The target was UPF0102 protein CMK02_01545 from Gammaproteobacteria, possibly a single domain of it.

Target sequence: MRALARGRQAEDLAVQQVQRAGLQVLARNARFKGGELDLVALDGEQLVIIEVRARAVGRFGTAADSVTPTKQARLVRATQAWLQQQRCHQHRSIRFDVLAFDGDAPPQWIRHAFDVGGG

Starting minibinder sequence: MKKKLSKKKRKKLERIAKEIKKFMKKDIEEYAKKHGKKPAKEEMKIYKRIFEAFMRFLAKLFQ

This is the structural model for those sequences.
Amino acid sequence: MRALARGRQAEDLAVQQVQRAGLQVLARNARFKGGELDLVALDGEQLVIIEVRARAVGRFGTAADSVTPTKQARLVRATQAWLQQQRCHQHRSIRFDVLAFDGDAPPQWIRHAFDVGGG
Amino acid sequence: MKKKLSKKKRKKLERIAKEIKKFMKKDIEEYAKKHGKKPAKEEMKIYKRIFEAFMRFLAKLFQ
Repeated sequence: MRALARGRQAEDLAVQQVQRAGLQVLARNARFKGGELDLVALDGEQLVIIEVRARAVGRFGTAADSVTPTKQARLVRATQAWLQQQRCHQHRSIRFDVLAFDGDAPPQWIRHAFDVGGG
Repeated sequence: MKKKLSKKKRKKLERIAKEIKKFMKKDIEEYAKKHGKKPAKEEMKIYKRIFEAFMRFLAKLFQ
């Protein structure tokens, strides 16, 4: 796989990594008006929204500086839209993770363990 | 030892929070226009849950 297909390759690799970690993939590339979810998975009872990045994120990779309100609002909106369609998951606590692939380096999985409303 | 967020990073997070709330308010208004009523109390709790989880996620990324 070459750099030209990194986005699609990253998504395929992300599914494999998520499944290898024991999470159940519920959806991939879910599209809604005004937003998109890369991966939705279950980690036990917790719903995990996973942003798949084809580049590493970190302090020196300008991840915080590249975060835009519009992109983040779209992710939140897509999460709401998905849950409106998936009533059986509406009771779950929610977590957002980033799974980043940077060339041939091992993937970086940034997990946020805190529950929404569950804590 | 956990580092405290800089004033600059904190202001950026507050601006992002404002924009997310603005989009969520629009989404709720669009729902109300389409359905003739606001989302149910339980659905409103989902909006709050998502917002809180996402803001914790962003705060961690900014560290």

All structures and binding outcomes described here were predicted by computation, and none was measured.

The first design introduced F62Q into helix 2 of the binder. The starting design could not be placed reliably on the target, so Phe62 had no assignable contacts. The prediction for F62Q was a probable wash. Exchanging the aromatic ring for a polar amide left the binding mode unresolved, and the starting design remained the reference.

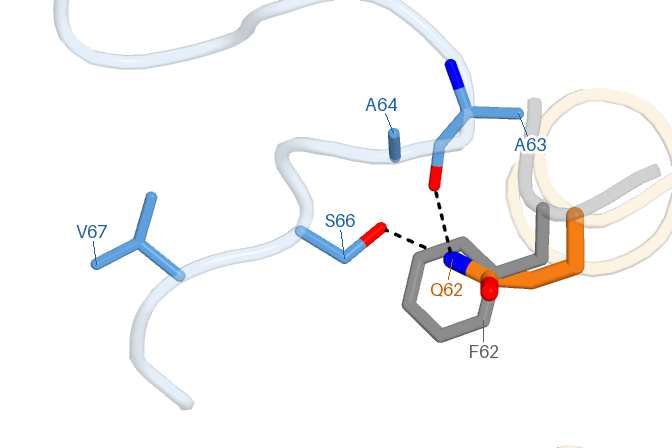
F62Q near target Ala64 and Val67, with the old side chain gray, the new one orange and target residues blue, as in all close-ups. Only one of the repeated predictions is pictured each time, with dashes for its possible hydrogen bonds; the text follows the consensus of the predictions, so the two can differ.

F54L replaced another helix 2 phenylalanine, whose contacts were likewise undefined. When introduced into this binder, it was predicted to improve binding greatly. The complex now had a defined arrangement, with Leu54 against Gln72 on a target helix and Phe96 on a target strand. Leucine probably fitted between these elements better than the larger, rigid ring. This design became the reference.

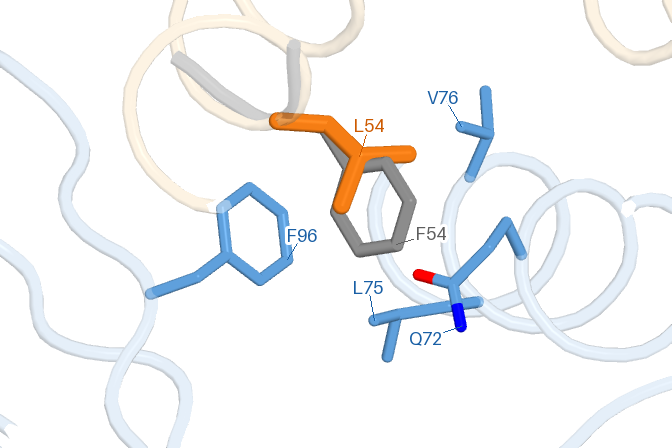
F54L with target Gln72, Leu75, Val76 and Phe96.

M44L altered a helix 2 methionine that made no persistent contact with the target. In the model, the mutant looked like a wash. Leu44 also stayed out of the interface, which may explain the tolerance, and the loss of a contact between binder Ile16 and target Pro69 had no evident cost. The mutation was not retained.

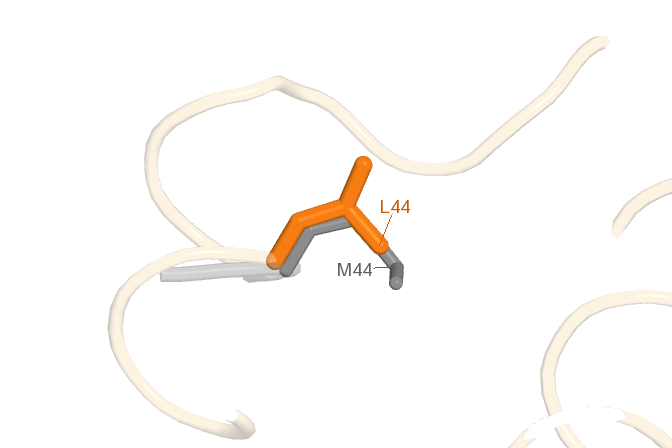
M44L, with no target residue near enough to be drawn.

In helix 1, F23M replaced a ring that rested on target Pro69, Thr70 and Ala73. With F23M in place, the target was predicted to be engaged better than by the reference. Met23 lay against target Ala73 and Arg77. Binder Ile16 gained contact with target Gln72 and binder Ile20 with target Ala73, although binder Asp27 no longer rested on target Arg77. The long, flexible methionine may have let helix 1 settle more closely along the target helix. F23M was carried forward.

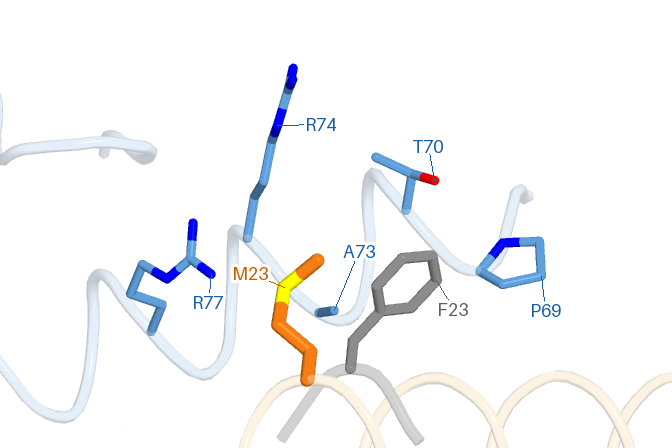
F23M with target Pro69, Thr70, Ala73 and Arg77.

I46E introduced a negative charge in helix 2, where Ile46 contacted target Leu83 and Gln90. The computed verdict for binding was impairment. The binder adopted a different orientation, in which Glu46 had no lasting target contact. A carboxylate was probably a poor partner for the nonpolar side chain of target Leu83, and the reference was kept.

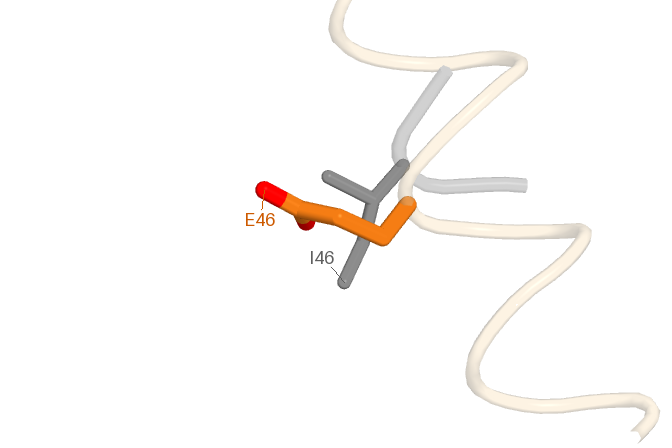
I46E, with the old binder superimposed on the new pose and no target residue within drawing range.

I50Y enlarged a helix 2 residue that sat among target Val76, Thr79, Gln80, Leu83 and Phe96. With this mutation, predicted binding was much weaker than for the reference. The binder could no longer be positioned with confidence. The largely nonpolar site probably had no room for a tyrosine ring and its hydroxyl group, so Ile50 was retained.

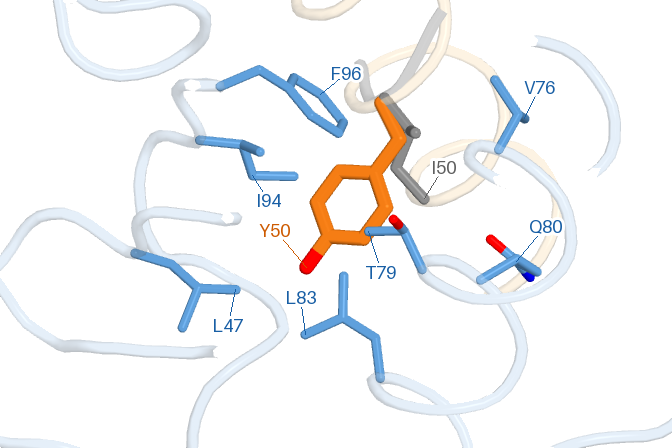
I50Y, with the variant superimposed on the earlier pose, among target Val76, Thr79, Gln80, Leu83 and Phe96.

The next design combined M23V in helix 1 with L58V in helix 2. Met23 had touched target Ala73 and Arg77, and Leu58 target Val67 and Gln72. The prediction was a probable impairment, and a large one. Val23 reached only Ala73, while Val58 kept both partners. Binder Lys12 lost its hydrogen bond to the backbone of target Ala64, and the Ile16 and Ile20 contacts gained with F23M disappeared. The shorter side chains may have loosened the fit, but their effects could not be separated. Neither was kept.

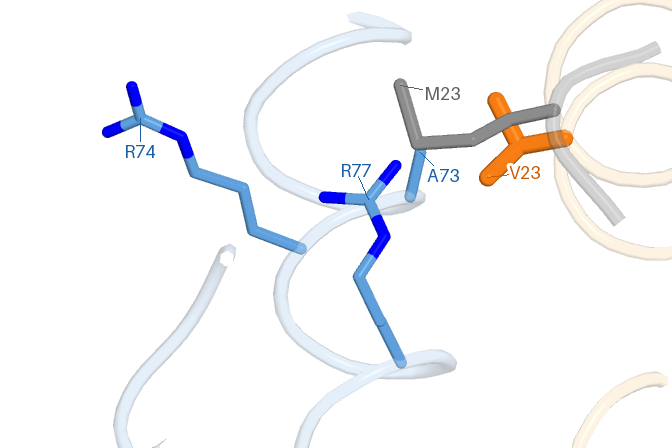
M23V with target Ala73, Arg74 and Arg77.

R49E and L61I were made together in helix 2. Arg49 had formed hydrogen bonds to the backbone of target Gln90, His91 and Arg92, and Leu61 had rested on target Ala63. The pair was predicted to impair binding severely. Glu49 only grazed target Arg92, and Ile61 only grazed target Ala63 and Val67. Helix 1 exchanged several contacts, and the bond from Lys12 to target Ala64 was again lost. Unlike arginine, glutamate cannot donate hydrogen bonds to backbone carbonyls, which offered a plausible explanation, although L61I may also have contributed. Both were discarded.

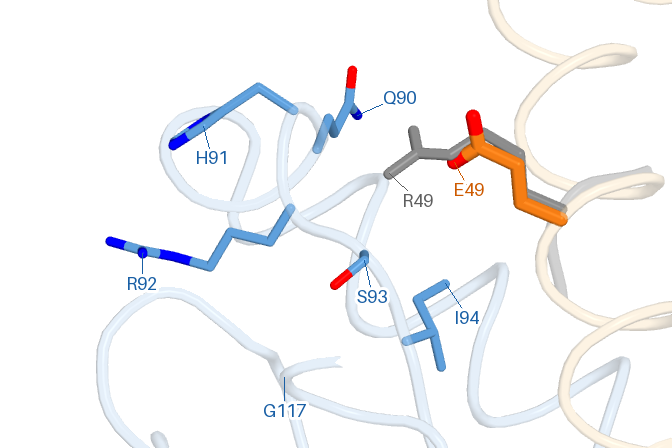
R49E with target Gln90, His91 and Arg92.

E19Q and F57Q placed a glutamine in each helix. Glu19 had contacted target Pro69, and Phe57 had covered the target strand at Phe96, Asp97 and Val98. In the model, the double mutant looked like a step backward. Gln19 stayed on Pro69, whereas Gln57 touched only Phe96 and hydrogen-bonded to its backbone. Binder Ile16 moved from target Gln72 to Val67, and binder Ile20 left target Ala73. The new bond may not have compensated for the lost aromatic surface, though neither mutation was tested alone. The reference was unchanged.

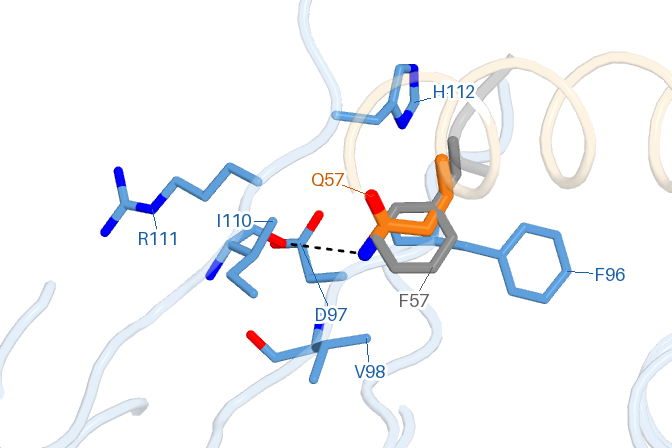
F57Q with target Phe96, Asp97 and Val98.

K2A was paired with E19V. Lys2, in the binder's N-terminal loop, had no stable target contact, while Glu19 in helix 1 lay on target Pro69. With both in place, the modelled binder engaged the target better than the reference did. Ala2 remained out of contact, and Val19 still lay on Pro69. A nonpolar valine might suit the proline ring better than a carboxylate, but the contact partners were unchanged and the gain could not be assigned to either mutation. Both entered the reference.

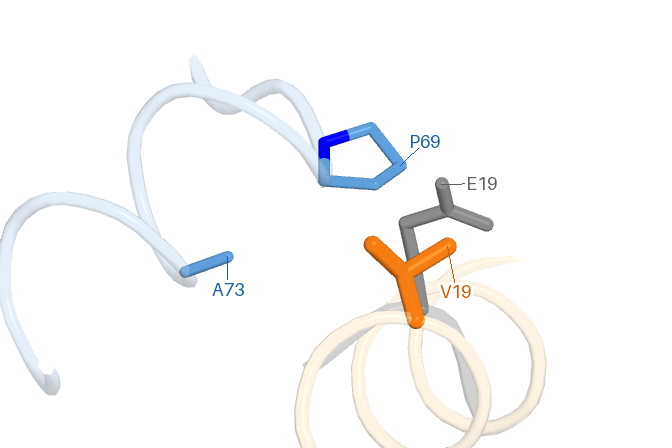
E19V with target Pro69 and Ala73.

K12L removed the helix 1 amino group that formed hydrogen bonds to the backbone of target Ala64 and Val67. The computed verdict for binding was no change. Leu12 made no consistent contact with the target, so these bonds appeared dispensable, perhaps because water could readily replace them at the edge of the interface. The reference kept Lys12.

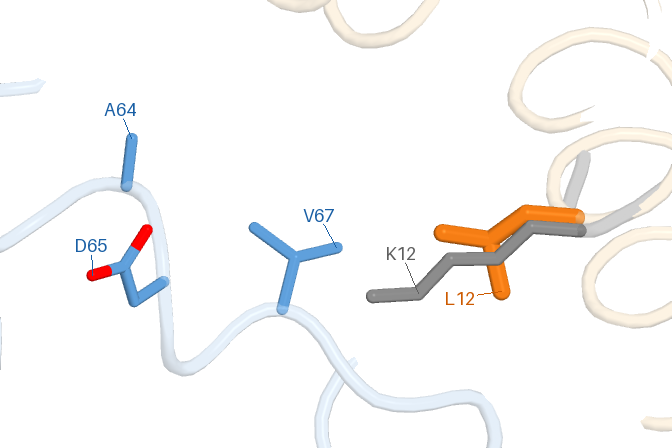
K12L with target Ala64, Asp65 and Val67.

L54V shortened the helix 2 residue between target Gln72 and Phe96. Predicted binding was weaker than for the reference. Val54 kept Phe96 but touched target Val76 instead of Gln72. Binder Met24 and Arg49 gained contacts with target Val76 and Ile94, respectively, while binder Tyr47 lost target Val76 and binder Ile50 lost target Phe96. Valine was probably too short to fill the site as leucine did, and it was not adopted.

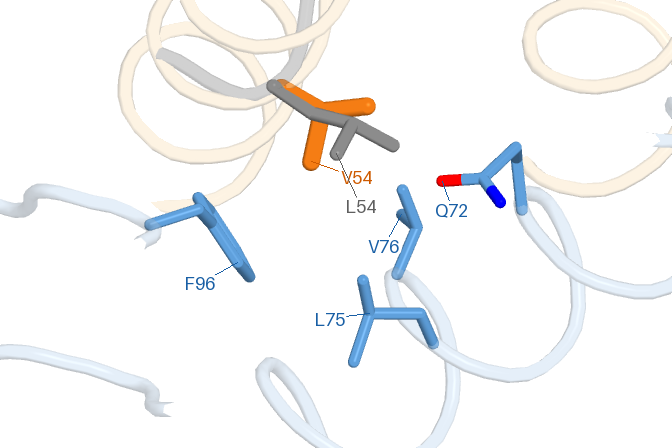
L54V with target Gln72, Val76 and Phe96.

L54F and F62Y were then combined in helix 2. Leu54 had contacted target Gln72 and Phe96, and Phe62 target Ala64 and Val67. The prediction was a probable impairment of considerable size. Phe54 added contacts with target Leu75 and Val76, while Tyr62 kept only Ala64. Binder Lys12 traded its backbone hydrogen bonds for a salt bridge with target Asp65. Binder Arg49 reached target Ile94 and binder Phe57 reached target His112, but binder Ile20 left target Gln72. Crowding at position 54 was a possible cause, though this design did not isolate it. Neither mutation was retained.

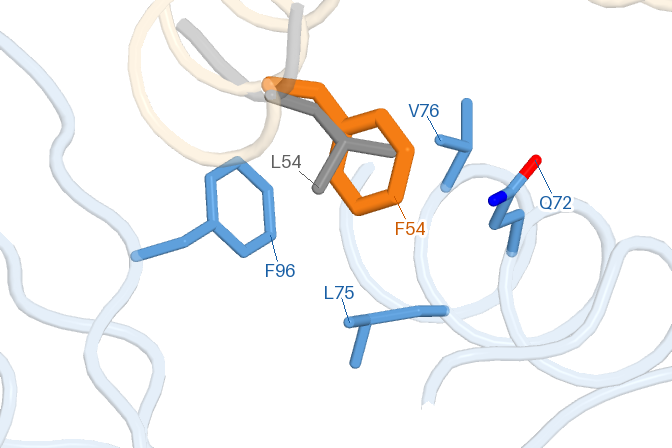
L54F with target Gln72, Leu75, Val76 and Phe96.

Y47H changed a helix 2 ring that spanned target Val76 and Gln80. When introduced into the binder, it was predicted to impair binding. His47 contacted only Gln80, and binder Met23 also lost Val76, although binder Glu43 formed a hydrogen bond with target Gln84. The smaller, more polar imidazole probably left the target valine less well covered. Tyr47 was kept.

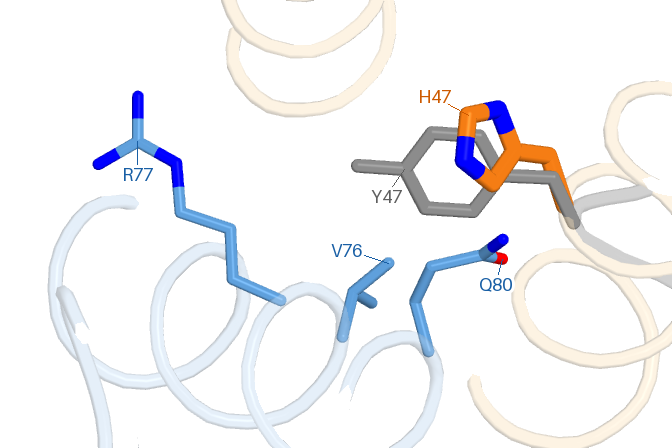
Y47H with target Val76, Arg77 and Gln80.

L54F was next made alone, again replacing the leucine against target Gln72 and Phe96. The modelled mutant looked like a large step backward. Phe54 once more added target Leu75 and Val76, and binder Arg49 reached target Ile94. However, binder Tyr47 and Ile50 both lost Val76, and binder Ile20 lost Gln72. The ring apparently made its extra contacts at the expense of its neighbors. This mutation was thus sufficient for a large predicted loss without F62Y, and Leu54 stayed in the reference.

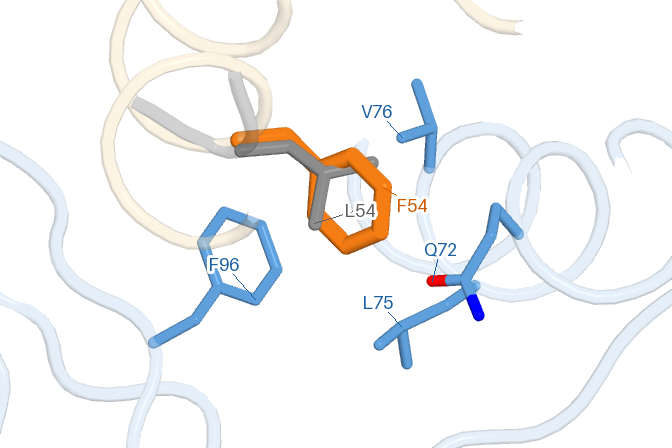
L54F as a single mutation, with target Gln72, Leu75, Val76 and Phe96.

I50N put a small amide in place of the isoleucine surrounded by target Val76, Thr79, Gln80, Leu83 and Phe96. With it in place, the target was predicted to be engaged far worse than by the reference. The binder took up another orientation, and Asn50 had no persistent target contact. Together with I50Y, this suggested that the site required both nonpolar character and moderate size. The mutation was discarded.

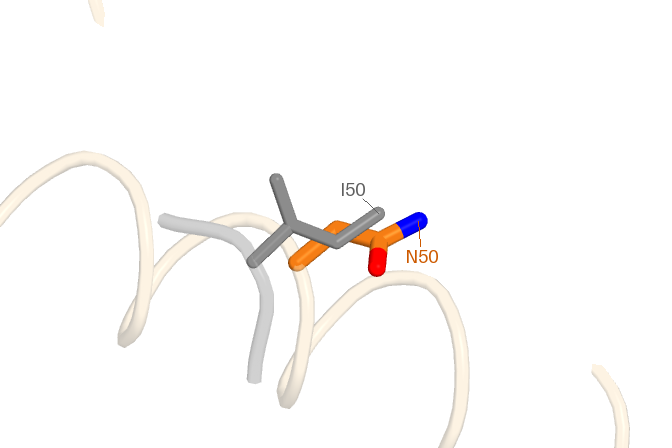
I50N, with the old binder superimposed on the new pose and no target residue close enough to show.

E43L removed a negative charge from helix 2, where Glu43 lay against target Gln84. The computed verdict for binding was improvement. Leu43 rested on target Gln80 instead, and binder Met24 gained contact with target Val76. Leucine probably extended the nonpolar face of the binder over the aliphatic part of the glutamine side chain. This design became the reference.

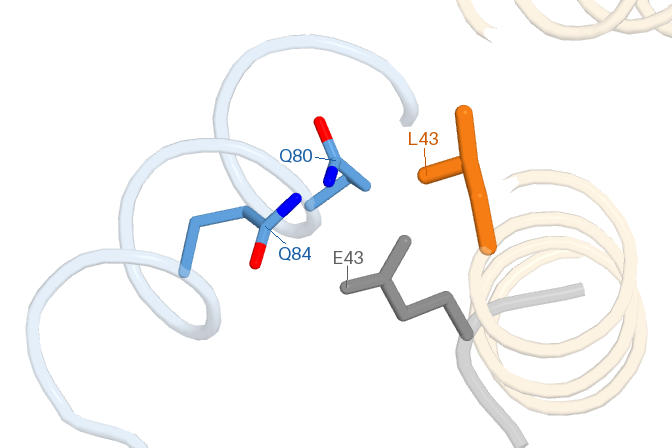
E43L with target Gln80 and Gln84.

Y31F removed the hydroxyl group from a helix 1 tyrosine that only brushed target Gln84. Predicted binding was about the same as for the reference. Phe31 had no regular contact with the target, suggesting that the marginal interaction had contributed little. The mutation was not carried forward.

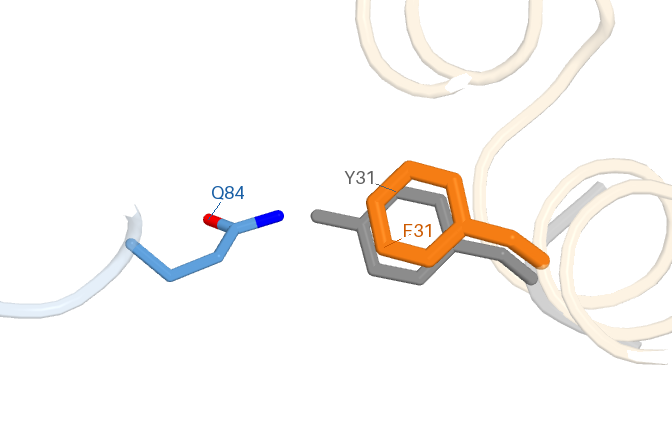
Y31F with target Gln84.

M23F and A53F placed a phenylalanine in each helix. Met23 had contacted target Ala73, Val76 and Arg77, and Ala53 target Ile94 and Phe96. The prediction for the pair was a probable impairment. Phe23 lost Val76, and Phe53 touched target Ser93 and Ile94 but not Phe96. Binder Ile46 and Tyr47 made new contacts with target Gln80, and Tyr47 also reached target Arg77. Binder Met24, Ile50 and Phe57 lost target Val76, Phe96 and Asp97, respectively. The added bulk may have lifted helix 2 from the target strand, but M23F also reversed an earlier gain, so A53F could not be singled out. Neither was kept.

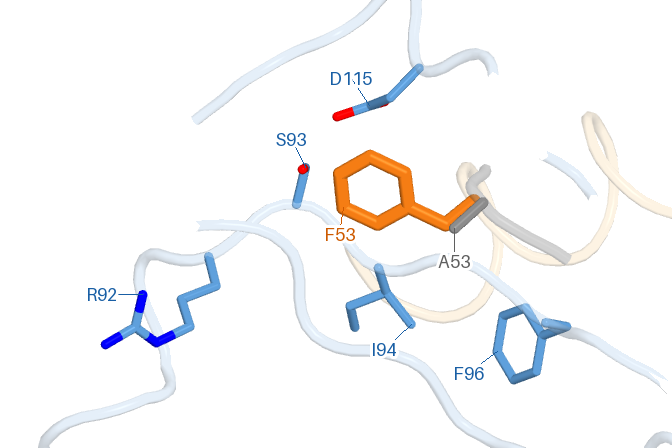
A53F with target Ser93, Ile94 and Phe96.

The best design overall carried K2A, E19V, F23M, E43L and F54L. It had a confidently modelled interface and was predicted to bind far better than the starting design.

Final sequence: MAKKLSKKKRKKLERIAKVIKKMMKKDIEEYAKKHGKKPAKELMKIYKRIFEALMRFLAKLFQ

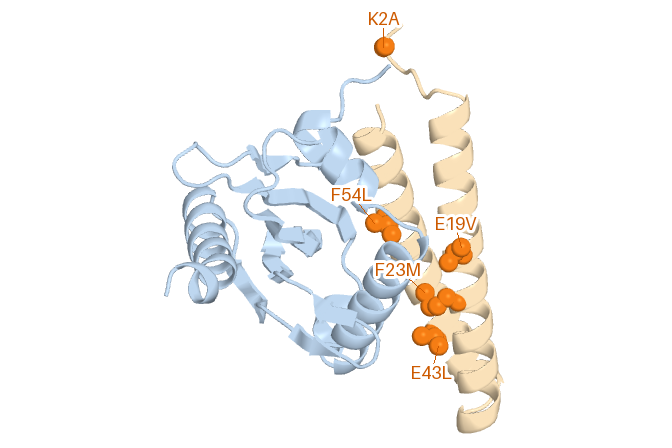
The whole final complex, with the target pale blue, the binder pale orange and side chains that differ from the start as orange spheres.

Overall, the predictions favored a closely fitted nonpolar face against the target helix from Pro69 to Gln84 and the strand around Phe96. On binder helix 2, position 50 favored isoleucine over tyrosine or asparagine, and position 54 favored leucine over both phenylalanine and valine. Tyrosine was preferred to histidine at 47, and uncharged residues to glutamate at 43 (leucine) and 46 (isoleucine). On helix 1, flexible Met23 suited target Ala73, Val76 and Arg77, alongside Ile16, Val19, Ile20 and Met24, and binder Asp27 formed a salt bridge with target Arg77.

Evidence from paired mutations was less certain, but it supported keeping binder Arg49 as a hydrogen-bond donor to the target loop around Arg92, a small residue at 53, an aromatic ring at 57 and leucines at 58 and 61. Binder positions 12, 31 and 44 tolerated the substitutions tested. The predictions disfavored oversized rings, shortened side chains and polar groups in the center of the interface, even when the substituted residue itself gained contacts.